The target is a coil-containing protein from an unclassified Caudoviricetes virus: MSNITIKEEFLAGTSFKAAITEARDLSRRMSVAYVEFQFNGVTCNIGQDADLFLAEEDYRDGATRITYA

The starting binder is a nanobody (VHH): QVQLVESGGGLVQAGGSLRLSCAASGRTFSIFIMGWFRQAPGKEREFVAAIIWSSGSTYYADSVKGRFTISRDNAKNTVYLQMNSLKPEDTAVYYCAAIARPSPLSSSLGDQYWGQGTQVTVSS

A model of the two together, with the target as the first chain:
């Protein structure tokens, strides 16, 4: 697995759940460590095995940085 | 549909250079991340380099950074991998891929296209 982080942007109106789901899928397809994006000012780094349930909980709880591998 | 045709592989001595090409047909690349991947015998396929077509942003595996350069030619719908300072460890089958950028609609998930692969052999 490469330790590469690819930066991406999602269209306005994308739900958080959709964004992290797409980011995990992209990290798998690219075989990279993370896909990084900004979501409503939150810095997200989502990897191939990211626990999306925990990511959603962190977002609801007001985290400013969400990172799951 | 997108078809990817790789070329430029071959046998080269260590320290040498090769330029791989990946010609695409069928549609514009504006929605794709274009990438090069490689697979050596007995190993998993690994990321080498990528270029986001729309922005031109590039990414490289640490093992090739400084030696390999990914680039594009919009007029020819072609992506290149310039490989310099080649090492025996670079020996692999190299694959070109077109990977759809993230979409809010699930119907565009999983769109990806792969070339047939081109062999690169670096002798010591």
């Amino acid at each position: 697995m490469s330790n590469i982080t690819i930066k991406e942007e999602f269209l306005a109106g994308t739900s958080f759940k959709a964004a992290i789901t797409e980011a995990r899928d992209l990290s798998r397809r690219m075989s990279v460590a993370y896909v990084e994006f900004q979501f409503n000012g939150v810095t997200c780094n989502i990897g191939q095995d990211a626990d999306l349930f925990l990511a959603e909980e962190d977002y609801r709880d007001g985290a400013t940085r969400i990172t799951y591998a | 549909q997108v078809q990817l045709v790789e070329s430029g592989g071959g046998l080269v001595q260590a320290g040498g250079s090769l330029r791989l090409s990946c010609a695409a047909s069928g549609r514009t690349f504006s929605i794709f991340i274009m990438g090069w991947f490689r697979q050596a015998p007995g190993k998993e396929r690994e990321f080498v380099a990528a270029i986001i077509w729309s922005s031109g942003s590039t990414y490289y595996a640490d093992s090739v950074k400084g030696r390999f350069t990914i680039s594009r030619d919009n007029a020819k719908n072609t992506v290149y991998l310039q490989m310099n300072s080649l090492k025996p460890e670079d020996t692999a089958v190299y694959y070109c891929a077109a990977i759809a950028r993230p979409s809010p609609l699930s119907s565009s998930l999983g769109d990806q296209y792969w070339g047939q692969g081109t062999q690169v052999t670096v002798s010591s």

The site combines a target strand, I4 to E8, with a helix carrying E22, L26, R29 and M30. Binder Y59 in CDR2 lies against the strand, while I33 in CDR1 and framework residues F37 and F47 gather around target M30. CDR3 reaches target E8, L11 and the helix. Numbering is sequential along each chain rather than by an antibody scheme. All structures and binding changes here are computed predictions, not measurements.

The first variant combines R101->N and D111->W in CDR3, where R101 forms a salt bridge with target E8 and D111 makes a backbone hydrogen bond to target R29. It ranks far below the start, with no reliable pose. Either the lost charge pair or the bulky tryptophan could be responsible.

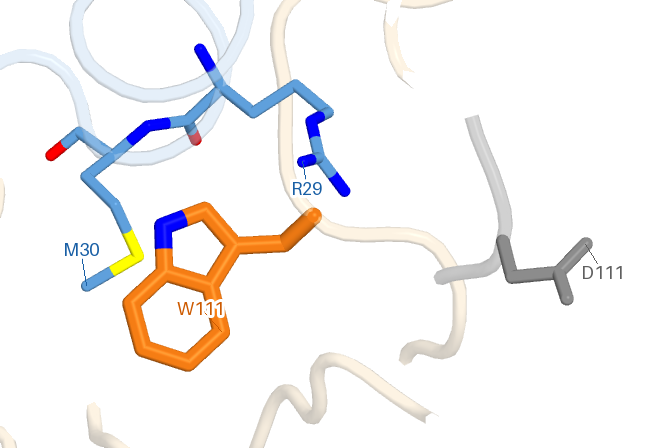
D111->W is overlaid on the earlier pose near target R29 and M30, with the old side chain gray, the new one orange and target residues blue. The close-ups each come from a single predicted structure, whose polar contacts are dashed; the discussion ignores those that don't recur across predictions.

Next come I99->S and P102->S in CDR3. I99 rests against target R29 and M30, and P102 against E8, F10, E22 and L26. Predicted affinity decreases sharply, and the binder cannot be placed with confidence. Two small polar residues probably give up nonpolar packing, and losing proline may also loosen the loop.

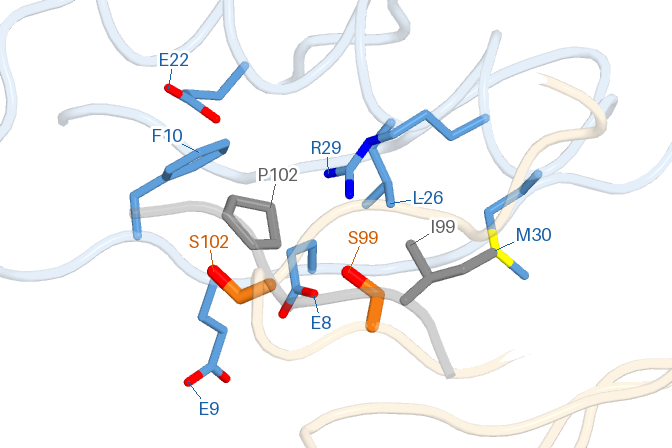
P102->S and I99->S are overlaid on the earlier pose near target E8, F10, E22, L26, R29 and M30.

P104->G removes a CDR3 ring that contacts target L11. The ranking is about the same, so the start remains the working design. Glycine makes no lasting contact and several others shift, which suggests that this proline's packing is dispensable.

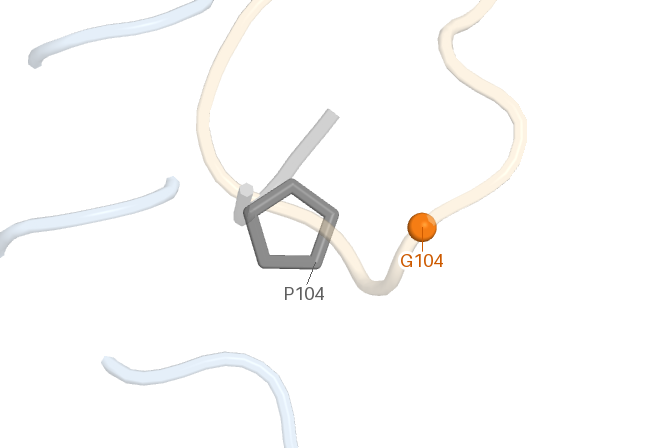
P104->G is shown with the old binder laid onto the new pose and no target residue close enough to draw.

I99->V shortens the side chain against target R29 and M30, while R101->K changes the partner of target E8. The pair outperforms the start in silico and becomes the working design. V99 keeps R29, and K101 pairs with target E22 instead. Binder F32 picks up E8 and L26 as P102 and I33 respectively release them, and A100 loses its backbone hydrogen bond to R29. The shorter residues may seat the loop better, though neither is tested alone.

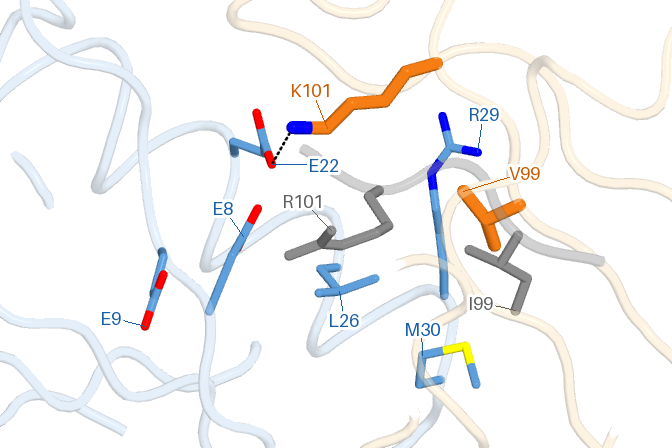
I99->V and R101->K appear with target E8, E22, L26, R29 and M30.

In CDR2, I52->M replaces a residue that only grazes target I6. This variant ranks far lower than the working design and yields no dependable pose. So marginal a contact does not explain the drop.

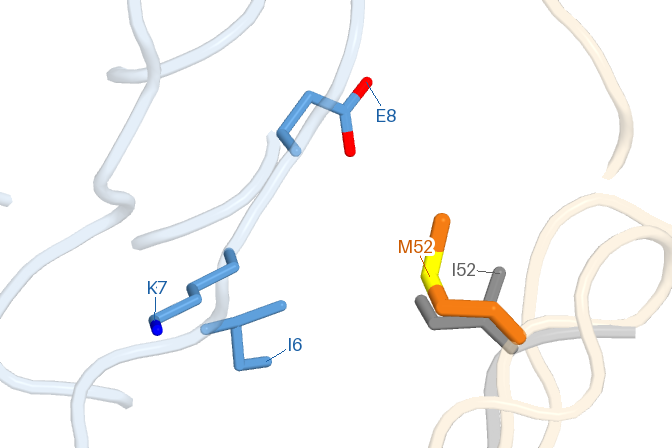
I52->M is shown beside target I6, K7 and E8.

Y59->F takes the hydroxyl off a tyrosine that lies on target T5 and I6 and hydrogen bonds to the K7 backbone. The substitution is predicted to destabilize the complex greatly, leaving no convincing pose. Since the ring is retained, the likely cause is the missing hydrogen bond to the strand.

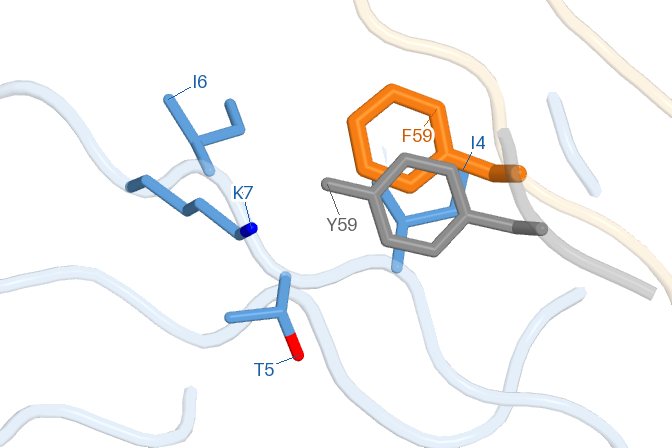
Y59->F is shown along target I4 to K7.

S107->D puts a negative charge at a CDR3 position that brushes target T14, A18 and E22. Predicted affinity is essentially unchanged, and the substitution is not kept. Aspartate does contact A18, but repulsion from nearby E22 may cancel any benefit.

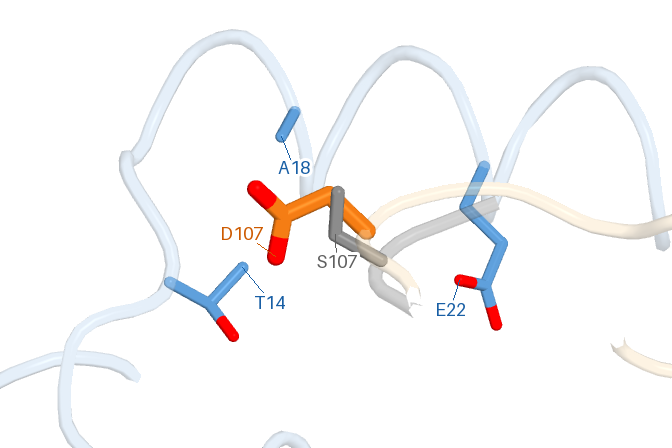
S107->D appears with target T14, A18 and E22.

Another CDR3 variant joins L105->Y, where leucine just reaches target L11, with Q112->M, where glutamine lies against target R29. It ranks higher, and both substitutions carry forward. Y105 now packs against L11, and M112 stays on R29. The larger ring may cover L11 better, or methionine may suit the nonpolar stem of the arginine.

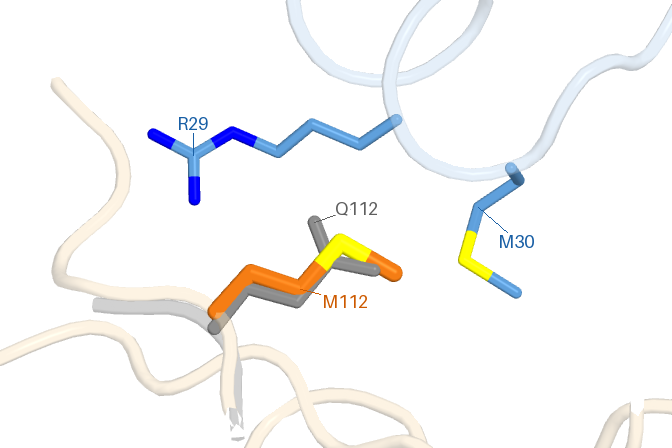
Q112->M is shown next to target R29 and M30.

Y59->E replaces the tyrosine on target T5, I6 and K7, and P104->L replaces a proline that now only skims target L11. Together they heavily underperform the working design in silico, with no trustworthy pose. Given the phenylalanine result, losing Y59 could be enough, although leucine may contribute.

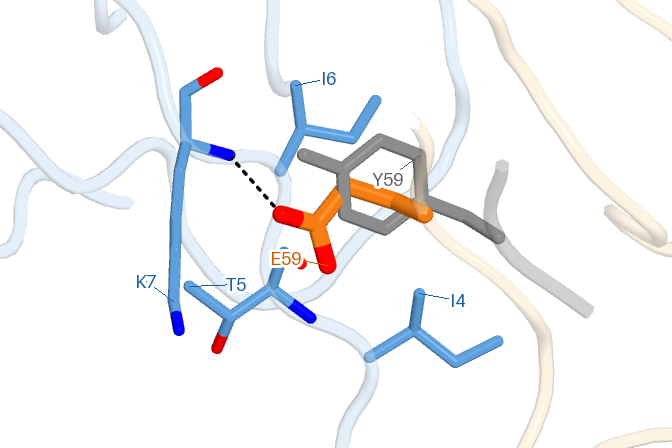
Y59->E is shown against target I4 to K7.

L109->W enlarges a CDR3 leucine nestled among target E22, D25, L26 and R29, and M112->D puts an acid where methionine meets R29. Predicted affinity decreases steeply, and no clear binding mode emerges. Tryptophan may be too large for this spot, and any attraction between aspartate and R29 fails to rescue the pair.

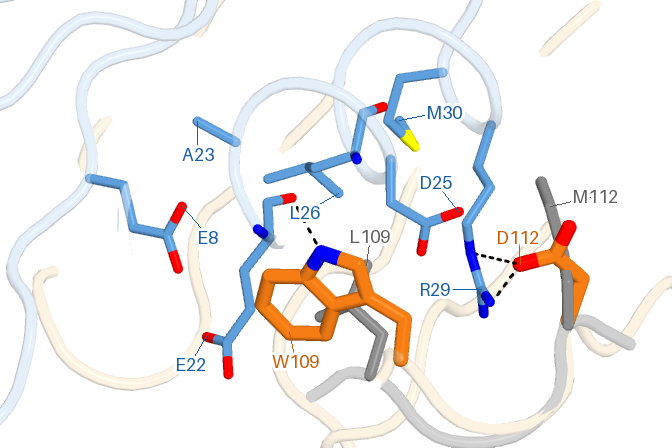
L109->W and M112->D appear with target residues including E22, D25, L26 and R29.

F32->R and L109->K introduce two positive charges. F32, in CDR1, contacts target E8 and L26, while L109 sits on the helix. The variant ranks far lower and has no settled pose. Although target acids are close by, both positions also cover L26, which probably prefers nonpolar neighbors.

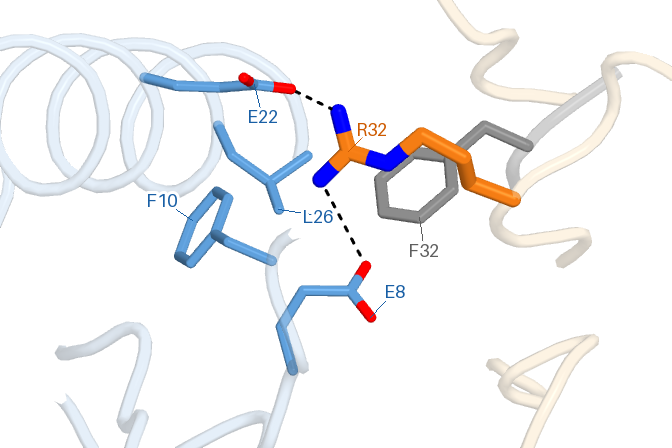
F32->R is shown with target E8, F10, E22 and L26.

V99->I and M112->Q restore the starting residues at two positions that touch target R29. The result underperforms in silico by a wide margin. Both still contact R29, and L109 gains a backbone hydrogen bond to target E22, but K101 loses its salt bridge there. One or both positions may act indirectly, by setting how CDR3 lies.

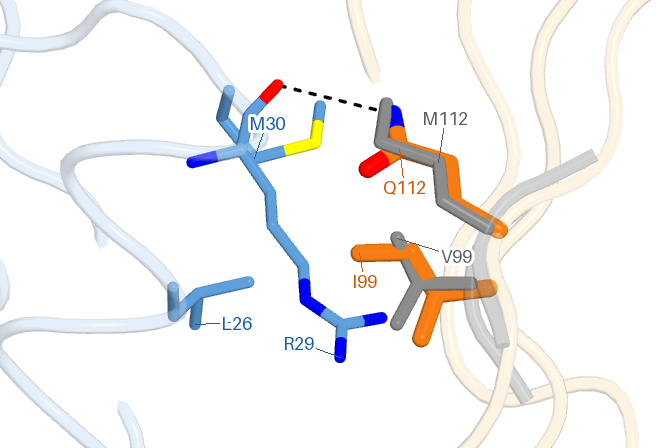
V99->I and M112->Q appear beside target L26, R29 and M30.

K101->L and Y105->S replace a lysine that currently bridges target E8 and E22 and a tyrosine resting on target L11. They are predicted to destabilize the complex substantially. Neither new residue holds a contact, and V99 and L109 lose target R29 and D25 respectively. Removing the charge between two acids is a plausible cause, but the lost ring may matter too.

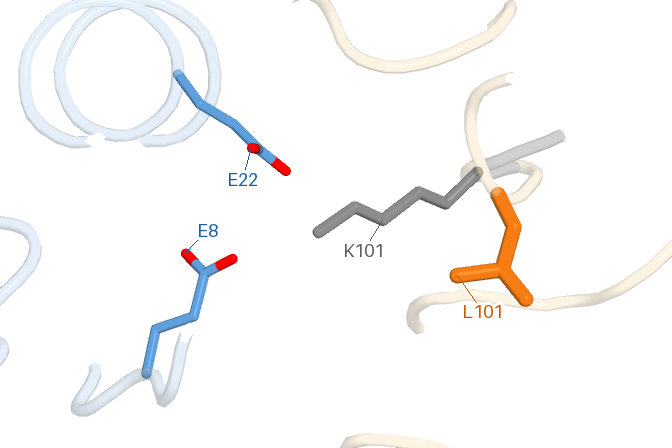
K101->L is shown with target E8 and E22.

I52->M is tried again, now with Y105 and M112 present and the isoleucine still grazing target I6. This time it ranks higher and enters the working design. Methionine only lightly touches I6 and K7, and K101 gives up its bridge to target E8, so the contacts offer no clear explanation. The substitution's effect apparently depends on the surrounding sequence.

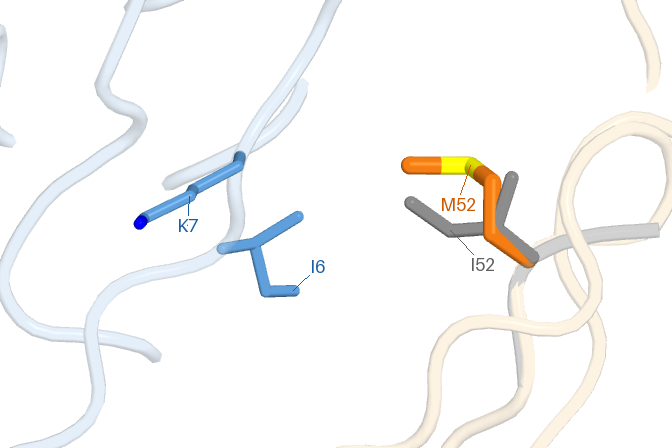
I52->M appears next to target I6 and K7.

F32->E and Y59->S remove two aromatic rings, the first on target E8 and L26 and the second along T5 to K7. Predicted affinity decreases markedly, with no credible pose. Glutamate may be repelled by E8, and serine is probably too short to reproduce the tyrosine's hydrogen bond.

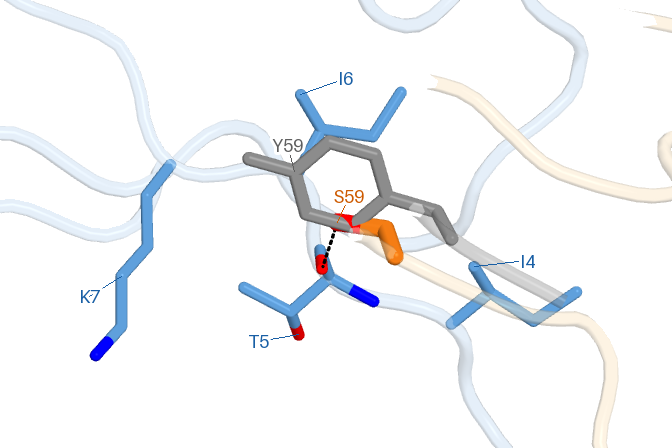
Y59->S is shown beside target I4 to K7.

A50->I enlarges a CDR2 residue that scarcely reaches target M30. It ranks far below the working design. Isoleucine contacts target I6 and M30, and some contacts appear elsewhere, but binder F32 loses L26, F47 loses M30 and V99 loses R29. The extra bulk seems to displace existing packing.

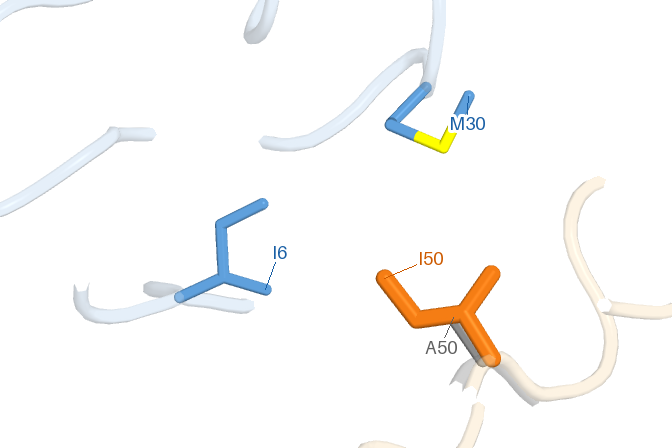
A50->I is shown with target I6 and M30.

L109->T and G110->S alter the leucine on target E22, D25, L26 and R29 and the glycine that makes a backbone hydrogen bond to R29. The pair strongly underperforms in silico. T109 keeps no regular contact, S110 hydrogen bonds to E22 instead, and F32 loses target E8 and L26 amid other shifts. The new polar contact probably cannot make up for the lost packing.

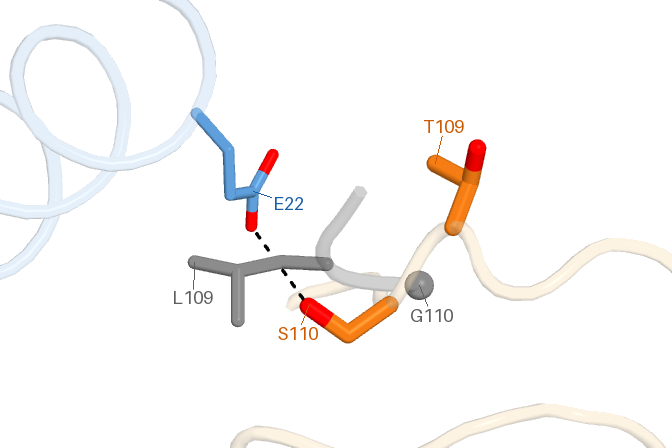
L109->T and G110->S appear near target E22, with the old binder laid onto the new pose.

The best design overall carries I52->M, I99->V, R101->K, L105->Y and Q112->M. It ranks far higher than the start, and its predicted interface is moderately confident. Its sequence is: QVQLVESGGGLVQAGGSLRLSCAASGRTFSIFIMGWFRQAPGKEREFVAAIMWSSGSTYYADSVKGRFTISRDNAKNTVYLQMNSLKPEDTAVYYCAAVAKPSPYSSSLGDMYWGQGTQVTVSS

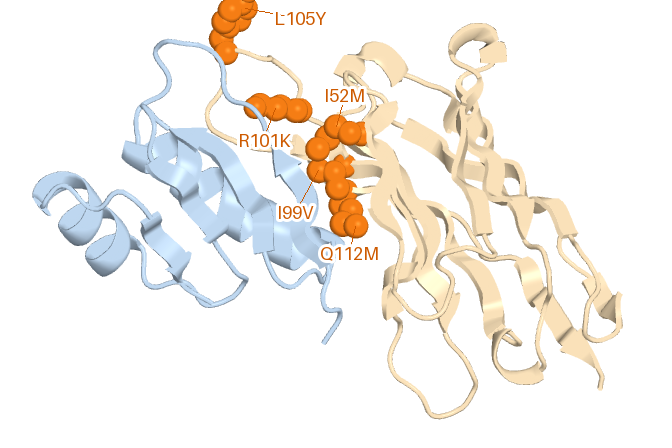
The final complex shows the target in pale blue and the binder in pale orange, with side chains that differ from the start as orange spheres.

Against this target, the predictions favor a binder that holds both the strand and the helix. On the strand, that means tyrosine at binder position 59, with its ring on target T5 and I6 and its hydroxyl reaching the K7 backbone. On the helix, it means nonpolar cover: binder F32 and L109 over L26, and I33, F37 and F47 around M30. Binder K101 supplies a positive charge for target E22, while V99, M112 and the G110 backbone engage target R29. Binder M52 is favored only in the background containing Y105 and M112.

The predictions argue against replacing Y59, even with phenylalanine, and against the bulk of isoleucine at position 50. With less certainty, because the substitutions come in pairs, they also disfavor a charge at 32, a neutral residue at 101, and a much larger, charged or small polar residue at 109. Keep the nonpolar packing intact, even where a nearby target charge seems to invite an opposite one.